# Designing a minibinder against a Knr4/Smi1-like protein

How does a small protein cover a greasy surface when that surface is studded with charges? Aromatic side chains favor burial, but the charged and polar groups beside them are costly to take out of water unless they find new partners. This was the problem posed by our target, a Knr4/Smi1-like domain-containing protein from Chitinophaga.

Here is the target: MAKYLDFLQQYPKNLGDPQGVNAEEIKAIELQYNVKLPLAYVEFISIFGKKKGRILRNYSSEVSYLAQNRKDAVKSLADTGSTAFVIKDSHFFFGQWQGLSSYFFDCASEEDDPAVYVLDAGKADVFKPSFSQLIREELNKVLKFDGVIKK

And here is the 94-residue starting binder: MVELIALMKDENGKYKKDKTKLKIGEVLIIPIAGFHVRALAKDKGEADVQIVSDKERVEAQVLEGEVIADESDKSYLFFKIEIKDGKVYIKFIK

The two are predicted to dock like this:
């Protein structure tokens, strides 16, 4: 039973046809990026990491995009010339939109359900107060479209 | 090509219409009502829209026949986003 994303279990038919990664693939990611992944994110990629379905569908959130996500975040920041924000090794870029906005959390916080930040035009701001809140909001968009909850 | 149609109130409270062409598969970035609007039409019935300023960030995925409205008291921006007849409408209510 998922601890942070358990609400997804109530709507299995509304998620599309996602595919997750296994424990060996998660360990490989942690080794590659030298981080300990937050439990909420581990729960997410265990369901959506290989094929995302309908949750975060407008973002490049599959684990196959992780290297490109970080590369694009670094490039977009460098292109601004801004020194106001510095990308750290502990910043984990789990998604992006069209190379314009990059979404990350800081693995150094060691929180199971960390805040999500958006890097956009050389500035990083809090995007959502927690990763699970981001996923809940994305689910609510799907449920409103499907008529399960009111607009 | 699809049209992006912005609806804004003038000083008299009357809606003005501003049209821009949006090529399918390309991100359009334009300033509207003091915000940067970013739009990507994936086809005539589906678009991603971001409305961004120093203080506000709204991200929406819009499908044909769907209406997205932000009526939050926490936001300065009240808006309605919909796709109708293959056109992307962004209505700035306040």
């Amino acid at each position: 039973m998922a601890k942070y994303l358990d609400f997804l279990q109530q709507y299995p038919k509304n998620l599309g046809d996602p595919q997750g990664v296994n424990a060996e693939e998660i360990k490989a990611i942690e080794l590659q990026y030298n981080v300990k992944l937050p439990l909420a994110y581990v729960e997410f990629i265990s369901i959506f990491g290989k094929k995302k379905g309908r949750i975060l569908r407008n973002y490049s959130s599959e684990v196959s995009y992780l290297a490109q996500n970080r590369k694009d975040a670094v490039k977009s920041l460098a292109d601004t010339g801004s020194t106001a924000f510095v990308i750290k090794d502990s910043h984990f870029f789990f998604g992006q939109w069209q190379g314009l906005s990059s979404y990350f959390f800081d693995c150094a916080s060691e929180e199971d359900d960390p805040a999500v930040y958006v890097l956009d035009a050389g500035k990083a701001d809090v995007f959502k107060p927690s990763f699970s809140q981001l996923i809940r909001e994305e689910l609510n968009k799907v449920l409103k479209f499907d008529g399960v909850i009111k607009k | 090509m699809v049209e992006l149609i912005a609806l804004m109130k003038d000083e008299n409270g009357k809606y003005k219409k501003d049209k821009t062409k949006l090529k399918i598969g390309e991100v359009l970035i334009i300033p509207i009502a003091g915000f940067h609007v970013r739009a990507l039409a994936k086809d005539k019935g589906e678009a991603d829209v971001q409305i961004v300023s120093d203080k506000e960030r709204v991200e929406a995925q819009v499908l044909e026949g769907e209406v997205i409205a932000d009526e939050s008291d926490k936001s300065y921006l009240f808006f309605k986003i919909e796709i109708k007849d293959g056109k992307v409408y962004i209505k700035f209510i306040k």

Every structure and effect I describe was computed, and none was measured. A script chose the substitutions, and each variant was compared with its parent, the best design up to that point.

## The Trp97 patch and the binder's periphery

We began with V27T, K42Y and L77K. The binder's Val27 rested against target Trp97 and Gln98, Lys42 sat near the like charge of target Arg57, and Leu77 had no lasting contact. Binding-wise, this variant was predicted to be severely impaired. It could not be placed reliably on the target. A hydroxyl at position 27 may have suited the tryptophan poorly, but any of the three changes could have been responsible.

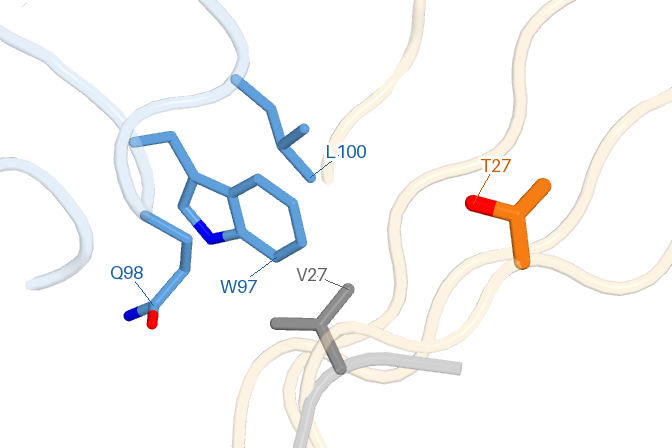
V27T laid onto the parent's pose near target Trp97, Gln98 and Leu100, with the old side chain gray, the new one orange and target residues blue. Here and below, any dashes link polar atoms that lie close in one sampled model; the text counts only contacts that most of the models share.

Next came L22G and P31E, at binder strand positions with no steady hold on the target. It seemed that this pair, placed in the parent, was favorable to predicted binding. Neither new residue engaged the target, and the binder's Ile29 loosened from target Leu100, so the contacts did not explain the gain. This variant became the parent.

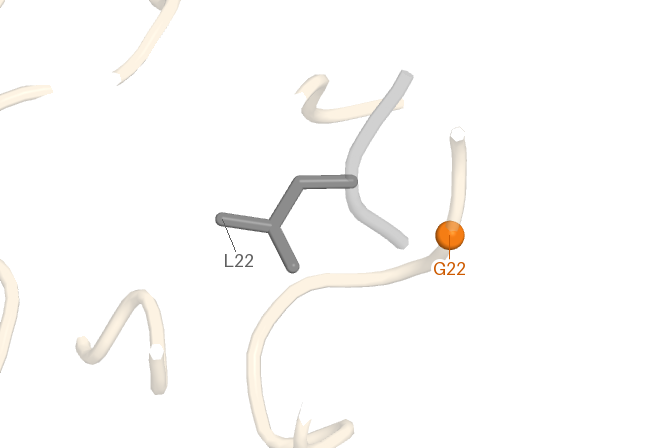
L22G, with no target residue near enough to draw.

V27H and L40W put larger rings where binder Val27 met target Trp97 and Gln98, and where Leu40 met Gln98. Carrying them, the binder was expected to bind worse than its parent. His27 lay against target Leu100 instead, Trp40 covered Asn58, Trp97 and Gln98, and binder Ile68 reached target Lys141, Lys144 and Phe145. The added contacts did not pay off, perhaps because the rings disturbed the fit around Trp97.

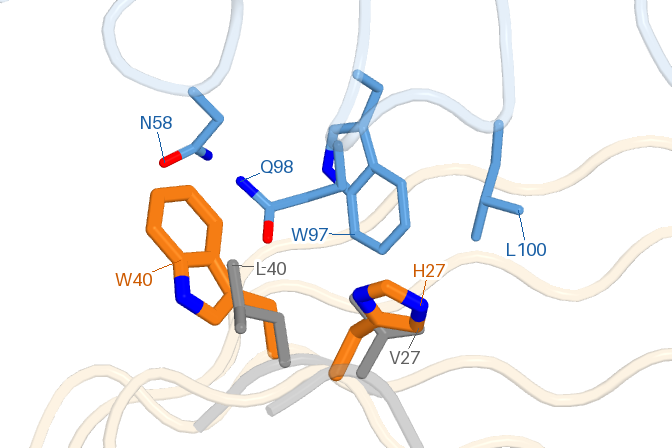
V27H and L40W beside target Asn58, Trp97, Gln98 and Leu100.

E71D shortened an acidic side chain in a binder loop that it had not steadily linked to the target. In predicted binding, the variant was essentially unchanged. Asp71 found no partner either, and we kept the parent.

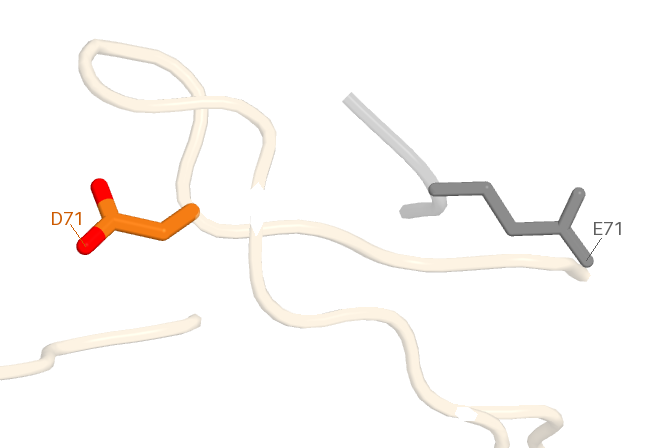
E71D, with the parent laid onto the new pose and no target residue in range.

F92Q replaced an aromatic residue in the binder's last strand, also clear of the target. In the calculation, it appeared favorable to binding. Gln92 made no steady contact, so any benefit was presumably indirect, perhaps through the binder's own fold. We carried it forward.

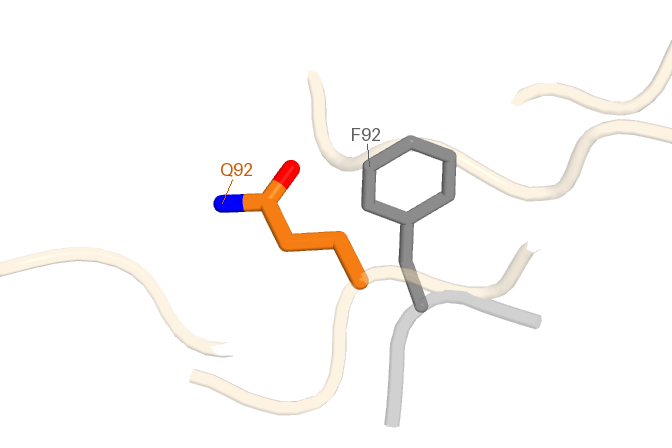
F92Q, with no target residue close enough to show.

## Around target Leu100 and Asp120

I29M changed a binder residue that only grazed target Leu100. With it, the binder was predicted to bind like its parent. Met29 did settle against the leucine, but the flexible chain apparently added little, and the parent stayed.

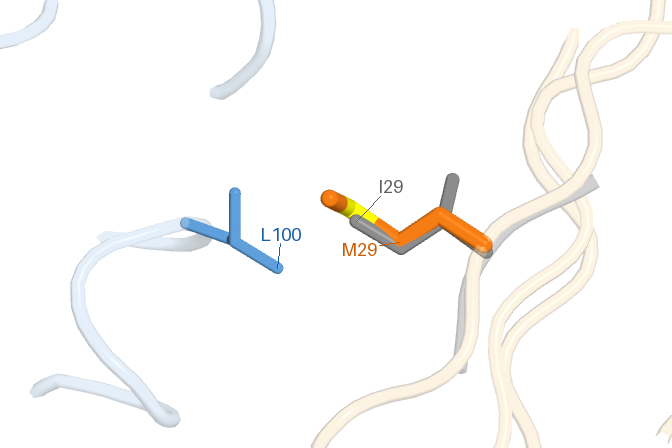
I29M next to target Leu100.

Now consider D48H with R57W. Binder Asp48 hydrogen-bonded to target Asn58 and lay against Trp97. Binder Arg57 formed a salt bridge with target Asp120, hydrogen-bonded to Ser101 and Tyr103, and leaned on Val118 and Phe127. Predicted binding was heavily impaired, and no dependable complex emerged. Tryptophan offers a large surface but cannot replace arginine's charge or its spread of hydrogen bonds. That was a plausible cause, although His48 may have contributed.

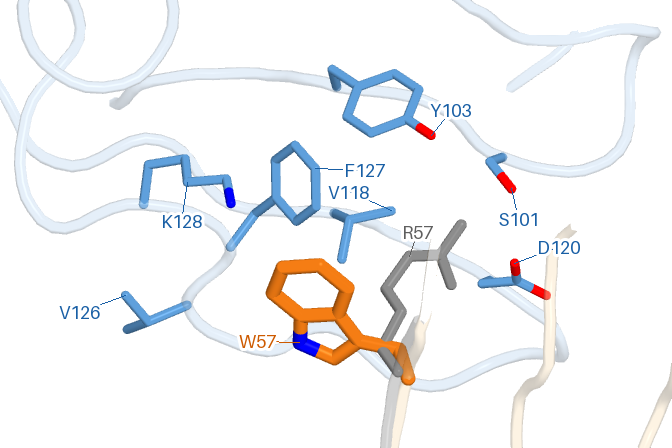
R57W laid onto the parent's pose among target Ser101, Tyr103, Val118, Asp120 and Phe127.

The following variant combined R38P and D54N. Binder Arg38 lay across target Trp97 and Leu100 and also paired with Asp120, while Asp54 had a hydrogen bond to target Lys123 involving the backbone. The pair seemed strongly unfavorable to modelled binding, and the binder's position became uncertain. I would suspect the proline, which removed the salt bridge and a backbone NH within a strand, but it was never tested alone.

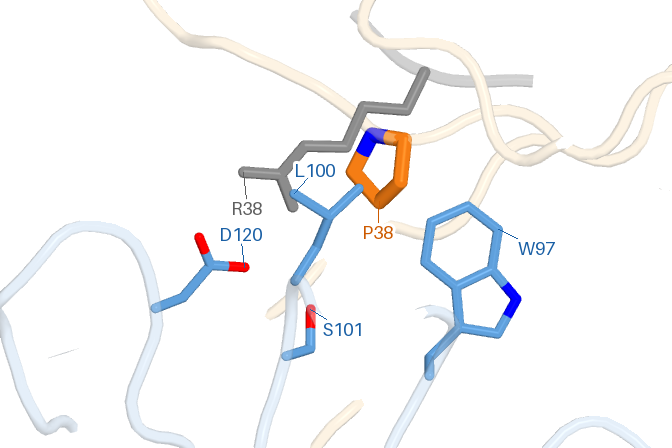
R38P laid onto the parent's pose near target Trp97, Leu100, Ser101 and Asp120.

## The binder's loops

G45N, G65D and E71D altered three loop residues, none in steady contact with the target. Carrying all three, the binder was predicted to bind far better than its parent, and this became the new parent.

Asn45 and Asp65 stayed off the target. Asp71 now formed a salt bridge with target Lys144, a hydrogen bond with Asn140 and a backbone-mediated one with Glu137. Binder Glu66 reached target Lys151 and Ile68 met Lys141 and Lys144, while Asp48 lost some packing against Asn58. Remember that E71D alone had been neutral in an earlier parent. Replacing the glycines may have steadied the loops and let the aspartate reach the target's helix, but no single substitution could claim the gain.

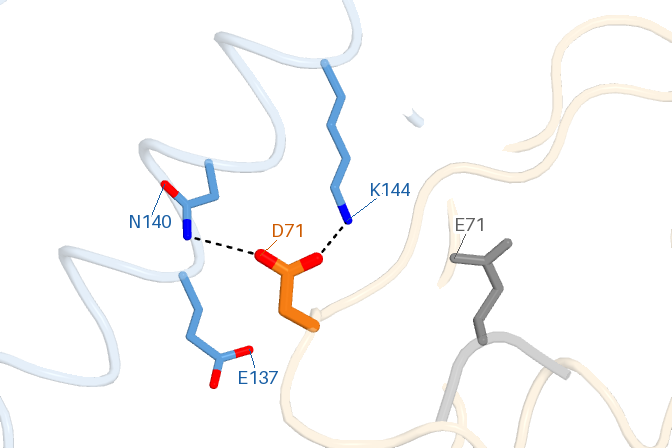
E71D with target Glu137, Asn140 and Lys144, the parent laid onto the new pose.

## Around target Tyr59 and Asn58

We then came to E59K and A69V. Binder Glu59 hydrogen-bonded to target Tyr59 and Tyr103 and touched Phe127, and Ala69 had a backbone hydrogen bond with target Lys144. Binding-wise, the prediction was a large loss, with no trustworthy pose. Lysine cannot accept hydrogen bonds from tyrosine hydroxyls, though the branched valine might also have disturbed its loop.

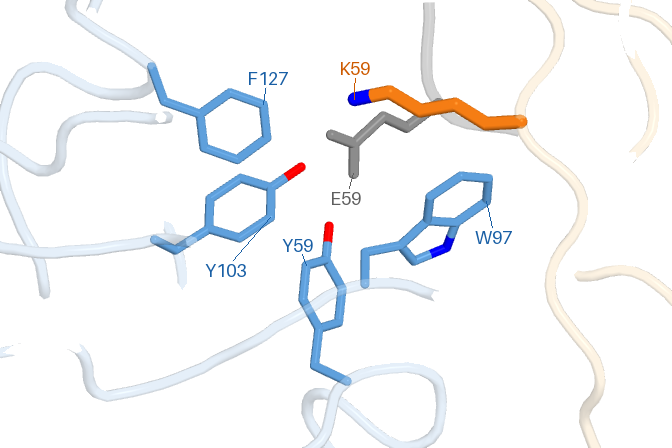
E59K near target Tyr59, Trp97, Tyr103 and Phe127.

E59M changed that same tyrosine-bound glutamate by itself. It appeared highly unfavorable to predicted binding. Met59 nestled against target Asn58, Tyr59 and Trp97, and the whole binder shifted. Binder Gln61 gained a hydrogen bond to Asn58, but Lys42 and Asp48 lost theirs, and binder Arg57 lost its bond to Tyr103. Both results at position 59 suggested that the carboxylate held the binder in register, which greasy contact could not do.

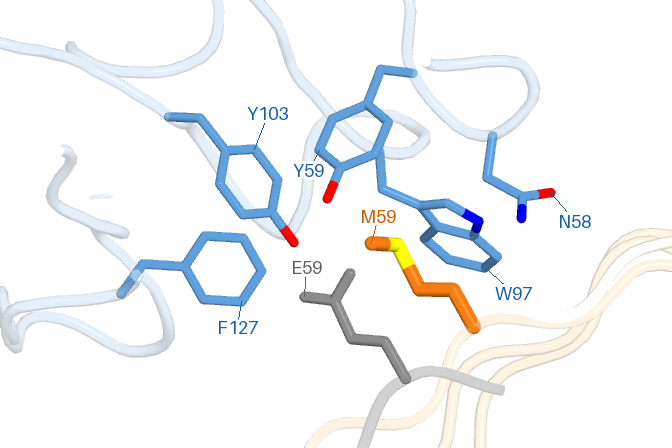
E59M among target Asn58, Tyr59, Trp97, Tyr103 and Phe127.

K42R exchanged a binder lysine that hydrogen-bonded to target Asn58 and sat near target Arg57. With arginine there, the binder was expected to bind much like its parent. Arg42 kept the hydrogen bond and touched Arg57, while binder Asp48 packed against Asn58 and Gln50 bonded to Tyr103. The like charges remained neighbors, which may have offset these additions. We kept the lysine.

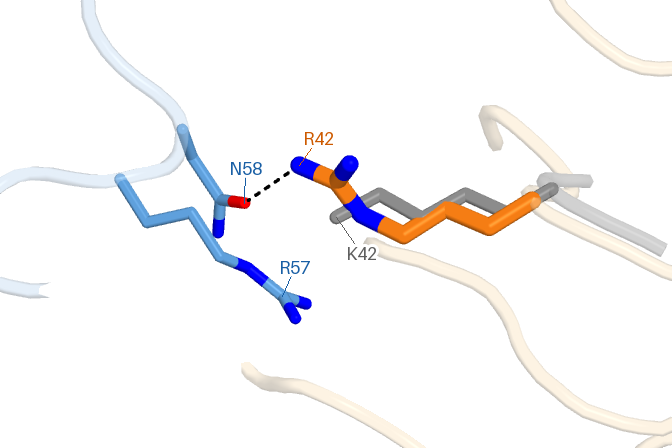
K42R beside target Arg57 and Asn58.

## The sheet facing Trp97

V27T, D48T and Q50D came together. Binder Val27 still covered target Trp97 and Gln98, Asp48 bonded to Asn58, and Gln50 lay on Trp97 while bonding to Ser101. Computed binding was greatly impaired, and no convincing arrangement was found. The shorter Asp50 may have missed Ser101 while bringing negative charge near the tryptophan, but the three effects could not be separated.

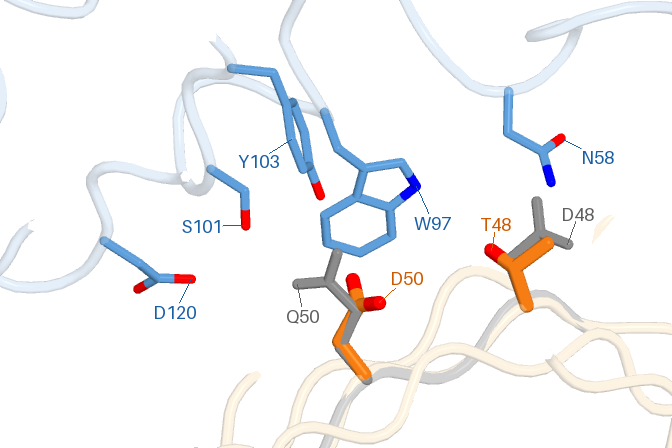
Q50D and D48T laid onto the parent's pose near target Asn58, Trp97, Ser101 and Tyr103.

V27E, I29M and L40P changed the binder's nonpolar contacts with target Trp97, Leu100 and Gln98, respectively. Together they seemed very unfavorable to predicted binding, leaving no reliable pose. Since I29M had been tolerated in an earlier parent, the likelier causes were a charge against Trp97 and another proline within a strand.

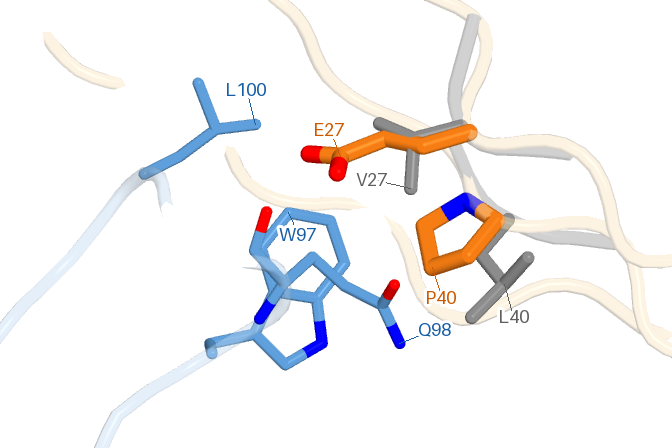
V27E and L40P laid onto the parent's pose by target Trp97, Gln98 and Leu100.

## Along the target's helix

Take L63I, E66S and D70S. Binder Leu63 touched target Phe145, and Glu66 paired with Lys151. Asp70 formed salt bridges with target Lys128 and Lys141, despite lying near the acidic Glu137 and Glu138. Carrying these substitutions, the binder was predicted to bind far worse than its parent.

Ile63 still touched Phe145, but neither serine held the target. Binder Ile68 left Lys141 and Lys144, and Ile29 left Leu100, although Asp48 and Gln50 gained contacts. Losing the acidic partners for the lysines probably loosened this edge.

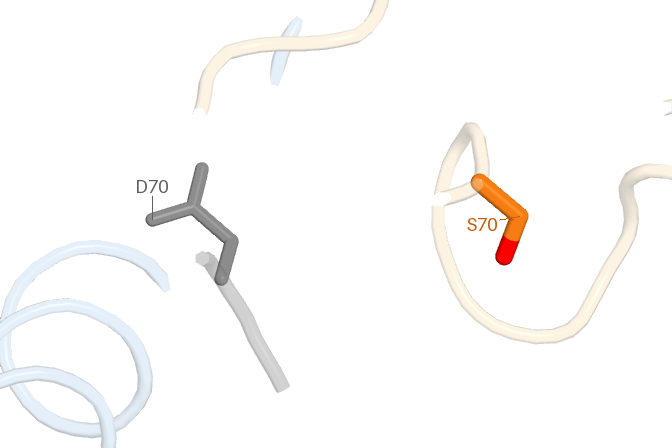
D70S, with the parent laid onto the new pose and no target residue within drawing distance.

## What the target asks of a binder

The best design carried L22G, P31E, G45N, G65D, E71D and F92Q. Its modelled interface was confident, and it was predicted to bind far better than the start.

Here is its sequence: MVELIALMKDENGKYKKDKTKGKIGEVLIIEIAGFHVRALAKDKNEADVQIVSDKERVEAQVLEDEVIADDSDKSYLFFKIEIKDGKVYIKQIK

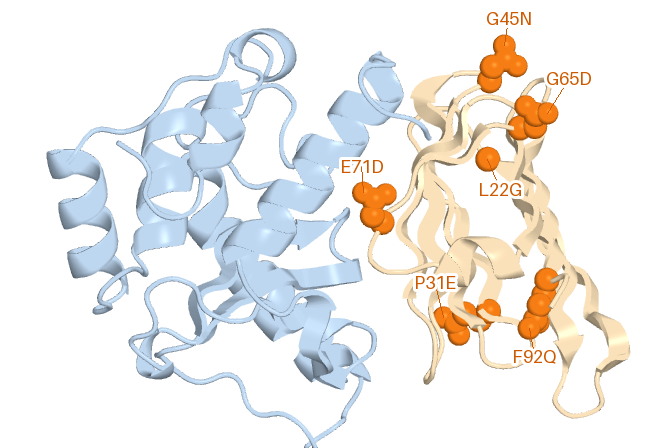
The final complex, with the target pale blue, the binder pale orange and side chains that differ from the start as orange spheres.

The predictions favored keeping the central contacts. The clearest case was binder Glu59, accepting hydrogen bonds from target Tyr59 and Tyr103. Evidence from combined substitutions also supported arginines at binder positions 38 and 57 for target Asp120, modest nonpolar side chains at 27 and 40 over Trp97 and Gln98, and polar Asp48 and Gln50 for Asn58 and Ser101. Position 29 tolerated isoleucine or methionine, and position 42 lysine or arginine.

Toward the target's helix, the models favored acids at binder positions 66, 70 and 71 facing the lysines, with Leu63 and Ile68 covering Phe145. They argued against removing these charge partners or the carboxylate at 59, and more tentatively against strand prolines or bulky or polar replacements for Val27. Every predicted gain came from changing residues that had no steady target contact beforehand, so the favored approach was to preserve the central network and vary the positions around it.